The target is the ATP synthase epsilon chain of Idiomarina loihiensis: MATQTLNLDVVSAEDKLFSGVVQTVQVTGSEGELGIYPGHAPLLTKIKPGMVRYVSEAGDEELLYVAGGVLEVQPGHVIVLADVAVRGDELDLQEAEAAKKRAEEAIADSGSDVTYAEAIAELSRALAQIDIIRKLKR

The starting binder is a nanobody: QVQLVETGGGLVQAGGSLRLSCATSGFTFDNVVLGWYRQAPGKERELVASIILGTLLNYADSVKGRFTISRDNAKNTISLEMNSLKPDDTAVYYCNIYDLLLERNLNWGQGTQVTVSS

In silico complex, binder last:
């Protein structure tokens, strides 16, 4: 039987942030944004630190930040396994802005490709959190 | 689709100067790193210079004090002024846009050859 919904679990090492029926899921994948819809082919892939967005069965949009992890897609079921996951409305703008500033300072001080790449990754994570906070303010 | 076109390469004697230009189109430069990279034969592509978030500049140690990266938002161009060129600077030079939110390169240009003779 074809279904217009998916079962979604968003799980971190410490708890299950969401478990329920959703219409769609969007995550930041290694090659760009991934949209998962009912009937999507099976998939197992790493996800980058960034936004997870889902639309509940009732039509409500929910935003989460995940610090990376794994996306598993099976018929009718999607699992996001995250190292750390935080609901978007629990993100701290002051902390995210401070992390952005630290990353920018690290870039200015970098003396190697490794140090530069690490600082760019930190900057990317901070920008992702700020982007989620902005989206929630509308 | 982001499009990138490099120009300004050529043959120059050691100690000389060149100015590379990269025409960009089809993109707004929010949350990006604009960069120049180079690749010599048989070597990995390496970062030369970048502009992070439009304001923060970064240079490889090998080019500090000799190269200057700049951006002209009105013309949608990224430039690399190269002074005091050395034979070791010989490479194909590429411009690039990296999307910080997607954490991936949006596109690469075809490159422009710089050859520095001794």
């Amino acid at each position: 039987m074809a279904t217009q919904t998916l079962n979604l679990d968003v799980v971190s090492a410490e708890d299950k942030l969401f478990s329920g029926v959703v219409q769609t899921v969007q995550v930041t994948g290694s090659e760009g944004e991934l949209g998962i819809y009912p009937g999507h082919a099976p998939l197992l892939t790493k996800i980058k630190p960034g936004m997870v967005r889902y639309v509940s069965e009732a039509g409500d949009e929910e935003l989460l930040y995940v610090a990376g992890g794994v996306l598993e897609v099976q018929p009718g079921h999607v699992i996001v396994l995250a190292d750390v996951a935080v609901r978007g409305d629990e993100l701290d703008l002051q902390e995210a802005e401070a992390a952005k500033k630290r990353a920018e300072e690290a870039i200015a001080d970098s003396g190697s490709d490794v140090t530069y790449a690490e600082a760019i990754a930190e900057l990317s994570r901070a920008l992702a959190q700020i982007d989620i906070i902005r989206k929630l303010k509308r | 689709q982001v499009q990138l076109v490099e120009t300004g390469g050529g043959l120059v004697q050691a100690g000389g100067s060149l100015r590379l230009s990269c025409a960009t189109s089809g993109f707004t430069f929010d949350n990006v790193v604009l960069g120049w990279y180079r690749q010599a034969p048989g070597k990995e592509r390496e970062l030369v210079a970048s502009i992070i978030l439009g304001t923060l500049l970064n240079y490889a140690d090998s080019v500090k004090g000799r190269f200057t990266i700049s951006r002209d938002n009105a013309k949608n161009t990224i430039s690399l002024e190269m002074n005091s060129l050395k034979p070791d600077d010989t490479a194909v030079y590429y411009c690039n846009i990296y999307d910080l939110l997607l954490e991936r390169n949006l596109n690469w240009g075809q490159g422009t050859q710089v050859t520095v003779s001794s």

The site combines a helical surface of the target, running from K100 to D131, with strand and loop residues around E31 and K48. Numbering is sequential along each chain, not by an antibody scheme. All structures are computed, and every binding outcome is a prediction drawn from them. The baseline is the best design so far.

## Variant 1: L53R

Binder L53, in CDR2, packs against target L123 and L127. L53R is predicted to reduce affinity. The arginine still reaches L127 and forms a salt bridge with target E104, but leaves L123 and sits near the positive K100. The ion pair probably cannot repay that repulsion and the lost nonpolar packing.

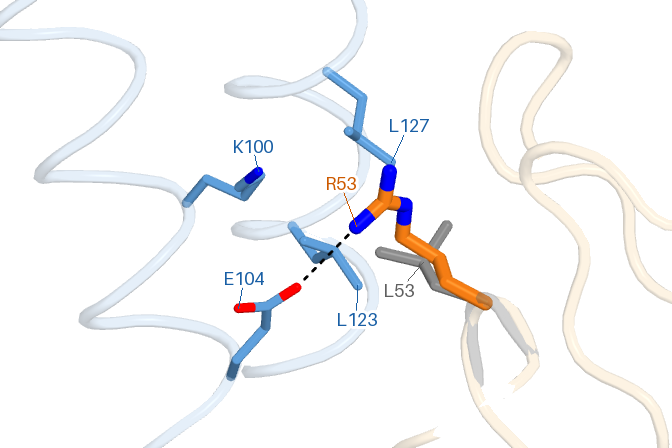
L53R beside target K100, E104, L123 and L127, with the old side chain gray, the new one orange and target residues blue. Each close-up shows one of several predicted models, with close polar atoms joined by dashes; a bond that most other predictions lack is treated as absent in the text.

## Variant 2: I52L

Next door, binder I52 rests on target I107. Under I52L, predicted binding is much worse, and the complex has no reliable pose. Leucine is just as large and nonpolar, so the branching of isoleucine may be what fits.

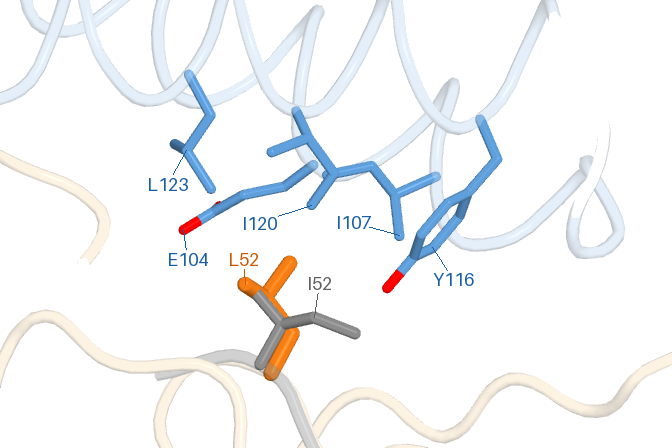
I52L with target I107, Y116 and I120.

## Variant 3: V33F

Binder V33, in CDR1, only grazes target Y116 and I120. With V33F, modelled binding seems far weaker than the baseline's. No convincing placement emerges, perhaps because the gap is too narrow for a ring.

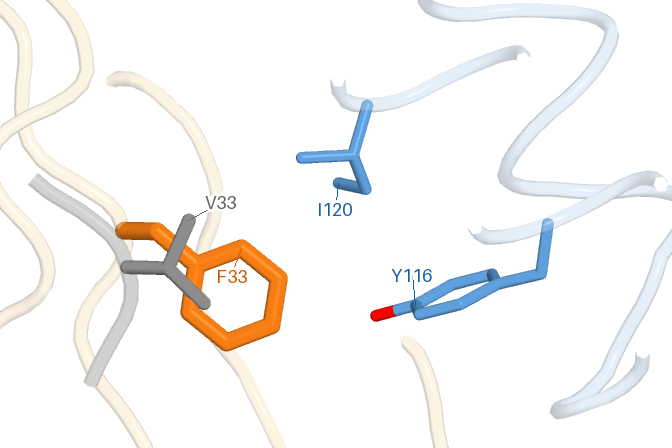
V33F with target Y116 and I120.

## Variant 4: L101G

In CDR3, binder L101 lies against target L127 and D131. The prediction for L101G is a large loss, with the pose left uncertain. Glycine removes the packing side chain and loosens the backbone, and either could matter.

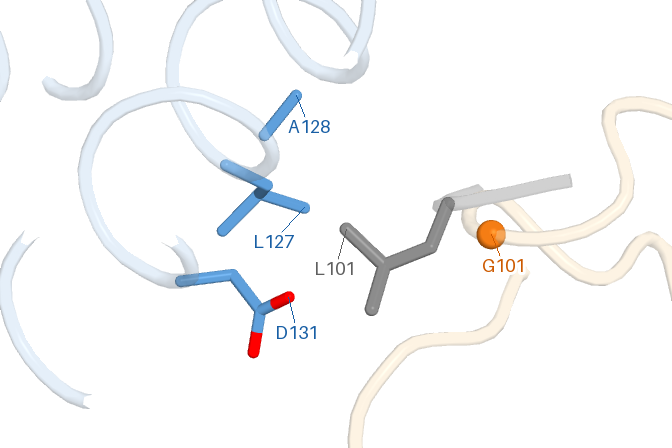
L101G laid onto the baseline pose, near target L127, A128 and D131.

## Variant 5: V33A

V33A shrinks the binder valine that brushes target Y116 and I120. It is predicted to be about neutral for affinity, and the baseline stays. Alanine still skims Y116, while binder L100 picks up I120. This position apparently tolerates trimming better than added bulk.

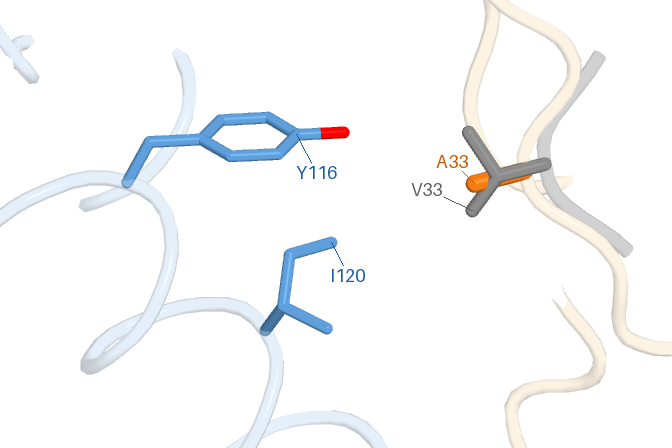
V33A with target Y116 and I120.

## Variant 6: L53V

L53V shortens the binder leucine lying on target L123 and L127. Computed binding is worse. Valine makes only glancing contact with those two and E104. Binder N31, I52 and L100 gain packing on target L127, I120 and S124 respectively, but this seemingly cannot replace leucine's reach.

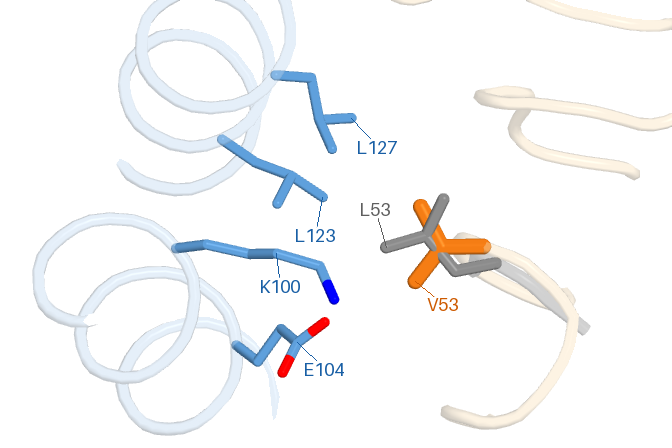
L53V with target E104, L123 and L127.

## Variant 7: L53R and L100Y

Both binder leucines pack on target L123 and L127, and the backbone of L100 also hydrogen-bonds to S124. Predicted binding falls far below the baseline, with no dependable pose. L53R alone was milder, so the tyrosine probably adds harm, perhaps by crowding the shared patch.

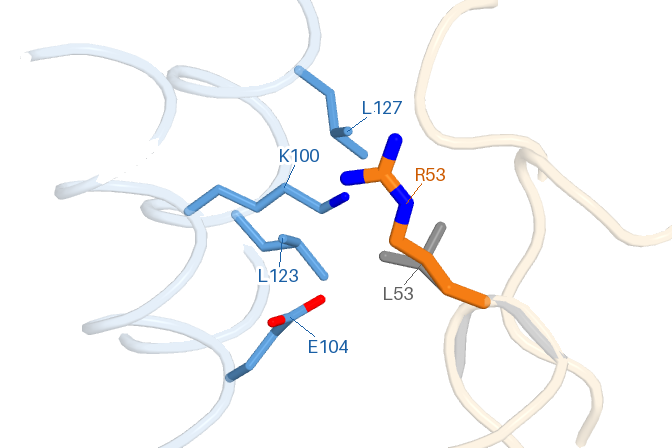
L53R laid onto the baseline pose, near target K100, E104, L123 and L127.

## Variant 8: N31W

Binder N31, in CDR1, lightly touches target L127. For N31W, the computed result is a large loss. The nanobody cannot be placed with confidence, and so slight an original contact explains little, though tryptophan may simply not fit.

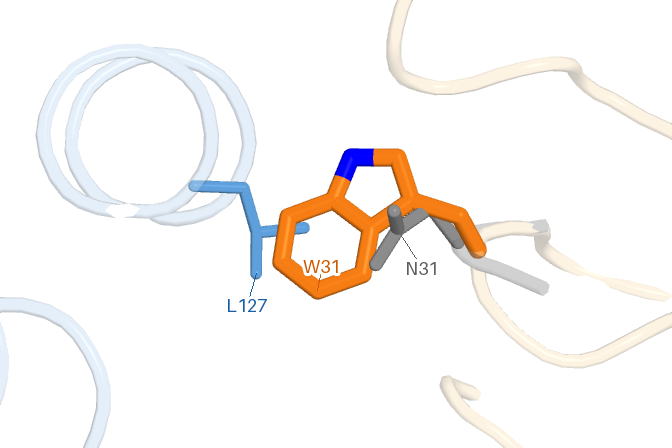
N31W laid onto the baseline pose, near target L127.

## Variant 9: L101D and L102I

Binder L101 packs on target L127 and D131, while L102 makes a backbone hydrogen bond to target K48. The pair is predicted to reduce affinity sharply and leaves the pose unresolved. Aspartate beside D131 would plausibly be repelled, but the isoleucine's share is unknown.

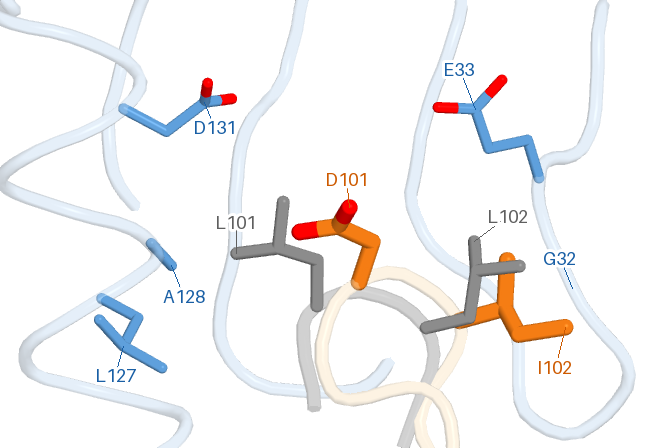
L101D and L102I laid onto the baseline pose, near target G32, E33, L127 and D131.

## Variant 10: L53F and Y98K

Binder L53 covers target L123 and L127, and Y98, in CDR3, just reaches target I120. Under these edits, modelled binding is much worse and no trustworthy complex forms. The ring may be too bulky or the lysine unwelcome near nonpolar I120; the two cannot be separated.

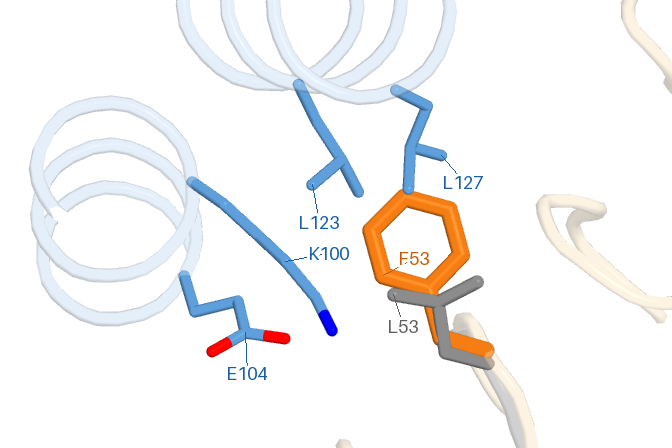
L53F laid onto the baseline pose, near target L123 and L127.

## Variant 11: S50R and N58S

In CDR2, binder S50 hydrogen-bonds to target Y116, while N58 packs on that ring and hydrogen-bonds to target S110. Predicted binding strength is lower than the baseline's. R50 bonds to and packs on Y116, but S58 holds no lasting contact, and framework L47 loses the ring. Binder L53 and L100 gain target E104 and I120, respectively. Thinner packing around Y116 may be the cost.

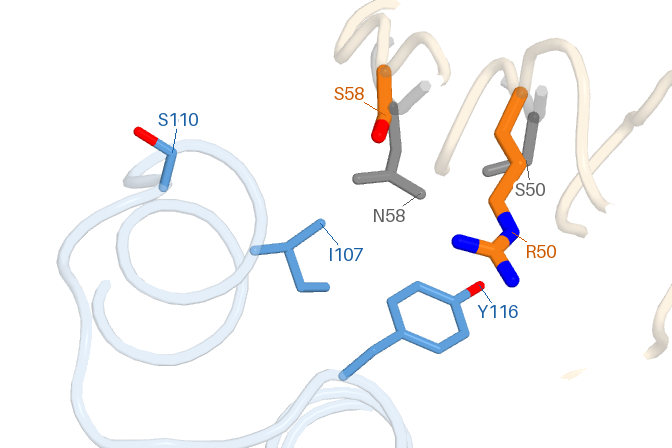
S50R and N58S with target I107, S110 and Y116.

## Variant 12: R104L

Binder R104, in CDR3, packs against target E31. The prediction for R104L is a gain, and it becomes the baseline. Leucine keeps that contact. Arginine showed no salt bridge despite the neighboring acid, so a compact nonpolar side chain may do the same packing at less cost.

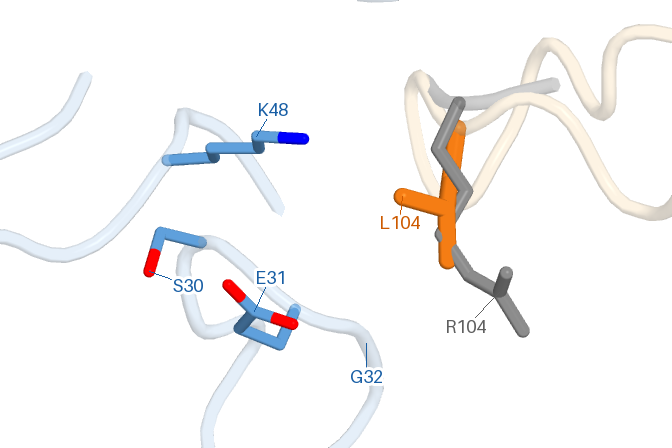
R104L with target S30, E31, G32 and K48.

## Variant 13: N58Y and E103Q

Binder N58 packs on target Y116. Binder E103 packs on target K48 and S124, and its backbone hydrogen-bonds to K48. Together the edits are predicted to enhance affinity greatly, and both join R104L in the baseline. Y58 stays on Y116, presumably with a broader surface. Q103 keeps the old contacts and adds a hydrogen bond to the backbone of target P49, which an amide can donate and a carboxylate cannot. Either edit could carry the gain.

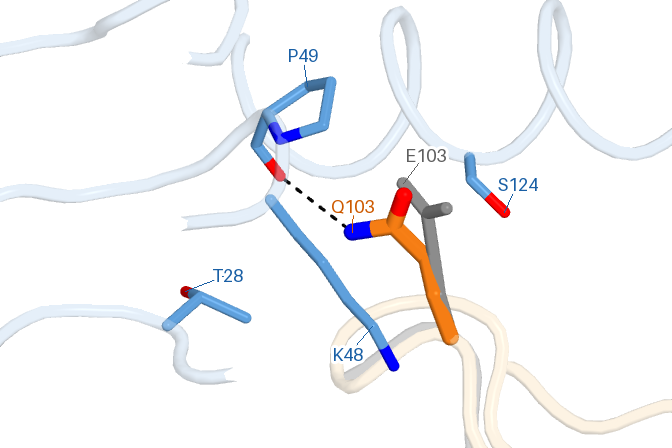
E103Q with target T28, K48, P49 and S124.

## Variant 14: L104R

L104R restores arginine where the binder's leucine packs on target E31. Modelled binding is worse. Arginine hydrogen-bonds to the backbone of E31, but binder L102 loses its packing on target G32 and its backbone bond to K48. Leucine may therefore help by keeping the neighboring loop seated.

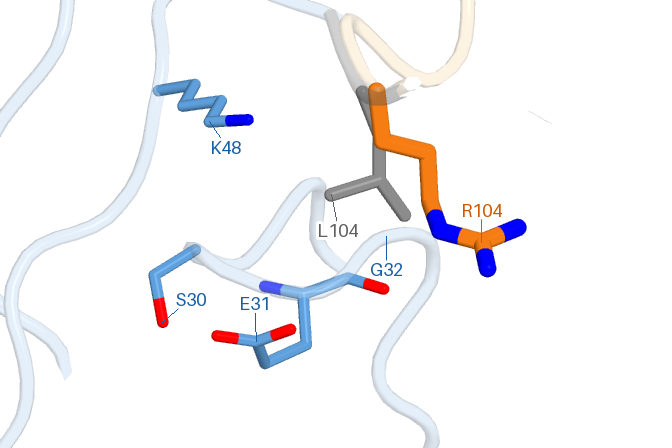
L104R with target S30, E31, G32 and K48.

## Variant 15: L56P and L100D

Binder L56, in CDR2, packs on target E104 and I107. Binder L100 lies on target L123 and L127, with its backbone bonded to S124. Computed binding is far weaker than the baseline's, and the pose is uncertain. Proline could distort CDR2, and aspartate would put charge on a nonpolar patch; either might suffice.

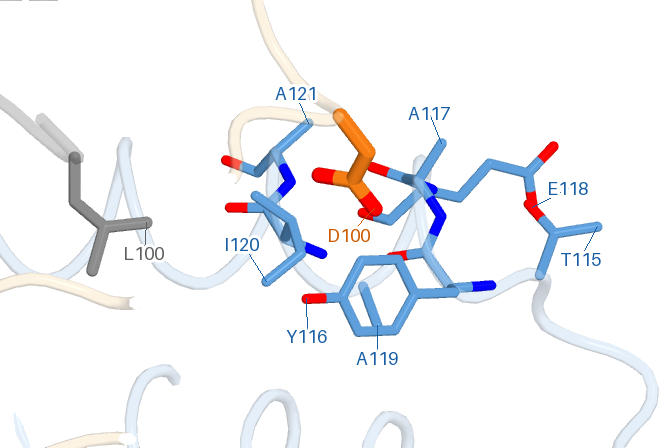
L100D laid onto the baseline pose, near target Y116, I120 and A121.

## Variant 16: Q103F and L104S

Binder Q103 contacts target K48, P49 and S124, and L104 packs on target E31. The predicted result is a large loss. F103 keeps the backbone bond to K48 and packs on K48, P49, S124 and R125, but the hydrogen bond to P49 is gone. S104 leaves E31 and merely brushes K48.

Elsewhere, binder I52 and L100 gain packing and Y58 bonds to target D113, while binder L53, L101 and L102 lose target L127, A128 and G32, respectively. The interface seems to shift unfavorably, though neither edit alone can be blamed.

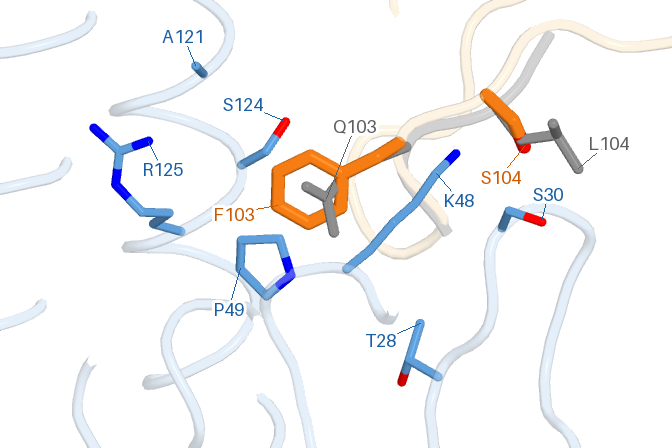
Q103F and L104S with target K48, P49, S124 and R125.

## Variant 17: L56V and L101F

Binder L56 rests on target E104 and I107, and L101 on target L127, A128 and D131. The pair is predicted to reduce affinity severely, leaving no credible pose. Both edits are nonpolar, which suggests that size and shape matter at one or both positions.

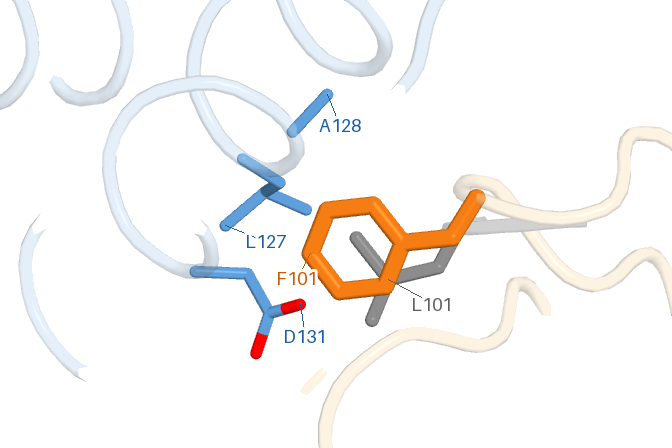
L101F laid onto the baseline pose, near target L127, A128 and D131.

## What the target wants

The best design is variant 13, carrying N58Y, E103Q and R104L, with predicted binding far better than the start and a confidently modelled interface: QVQLVETGGGLVQAGGSLRLSCATSGFTFDNVVLGWYRQAPGKERELVASIILGTLLYYADSVKGRFTISRDNAKNTISLEMNSLKPDDTAVYYCNIYDLLLQLNLNWGQGTQVTVSS

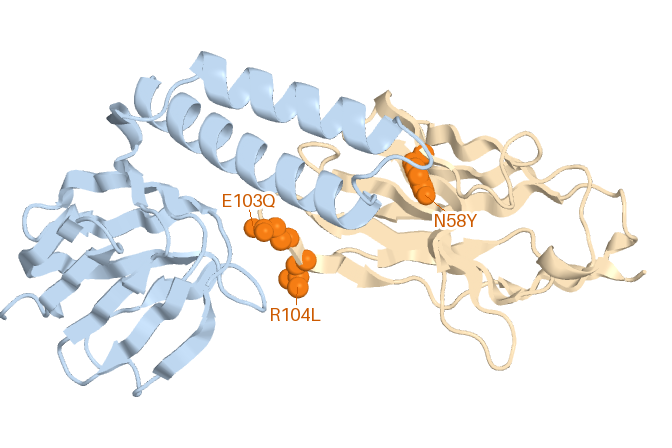
The final complex, with the target pale blue, the binder pale orange and side chains that differ from the start as orange spheres.

On the helices, the predictions favor closely fitted aliphatic side chains: binder L53, L100 and L101 around target L123 and L127, and I52 and L56 on target I107. Target Y116 is best served by binder L47, a hydrogen bond from S50 and tyrosine at 58.

On the loops, they favor backbone bonds from binder 102 and 103 to target K48, glutamine at 103 reaching the P49 backbone, and leucine at 104 against target E31. The evidence for Y58 and Q103 comes from their joint introduction.

The predictions argue against large rings at binder 31 and 33, reshaping I52, shortening L53 or L101, and placing charge on the leucine patch. Arginine near a target acid is no sure gain: at both binder 53 and 104, leucine is predicted to bind better.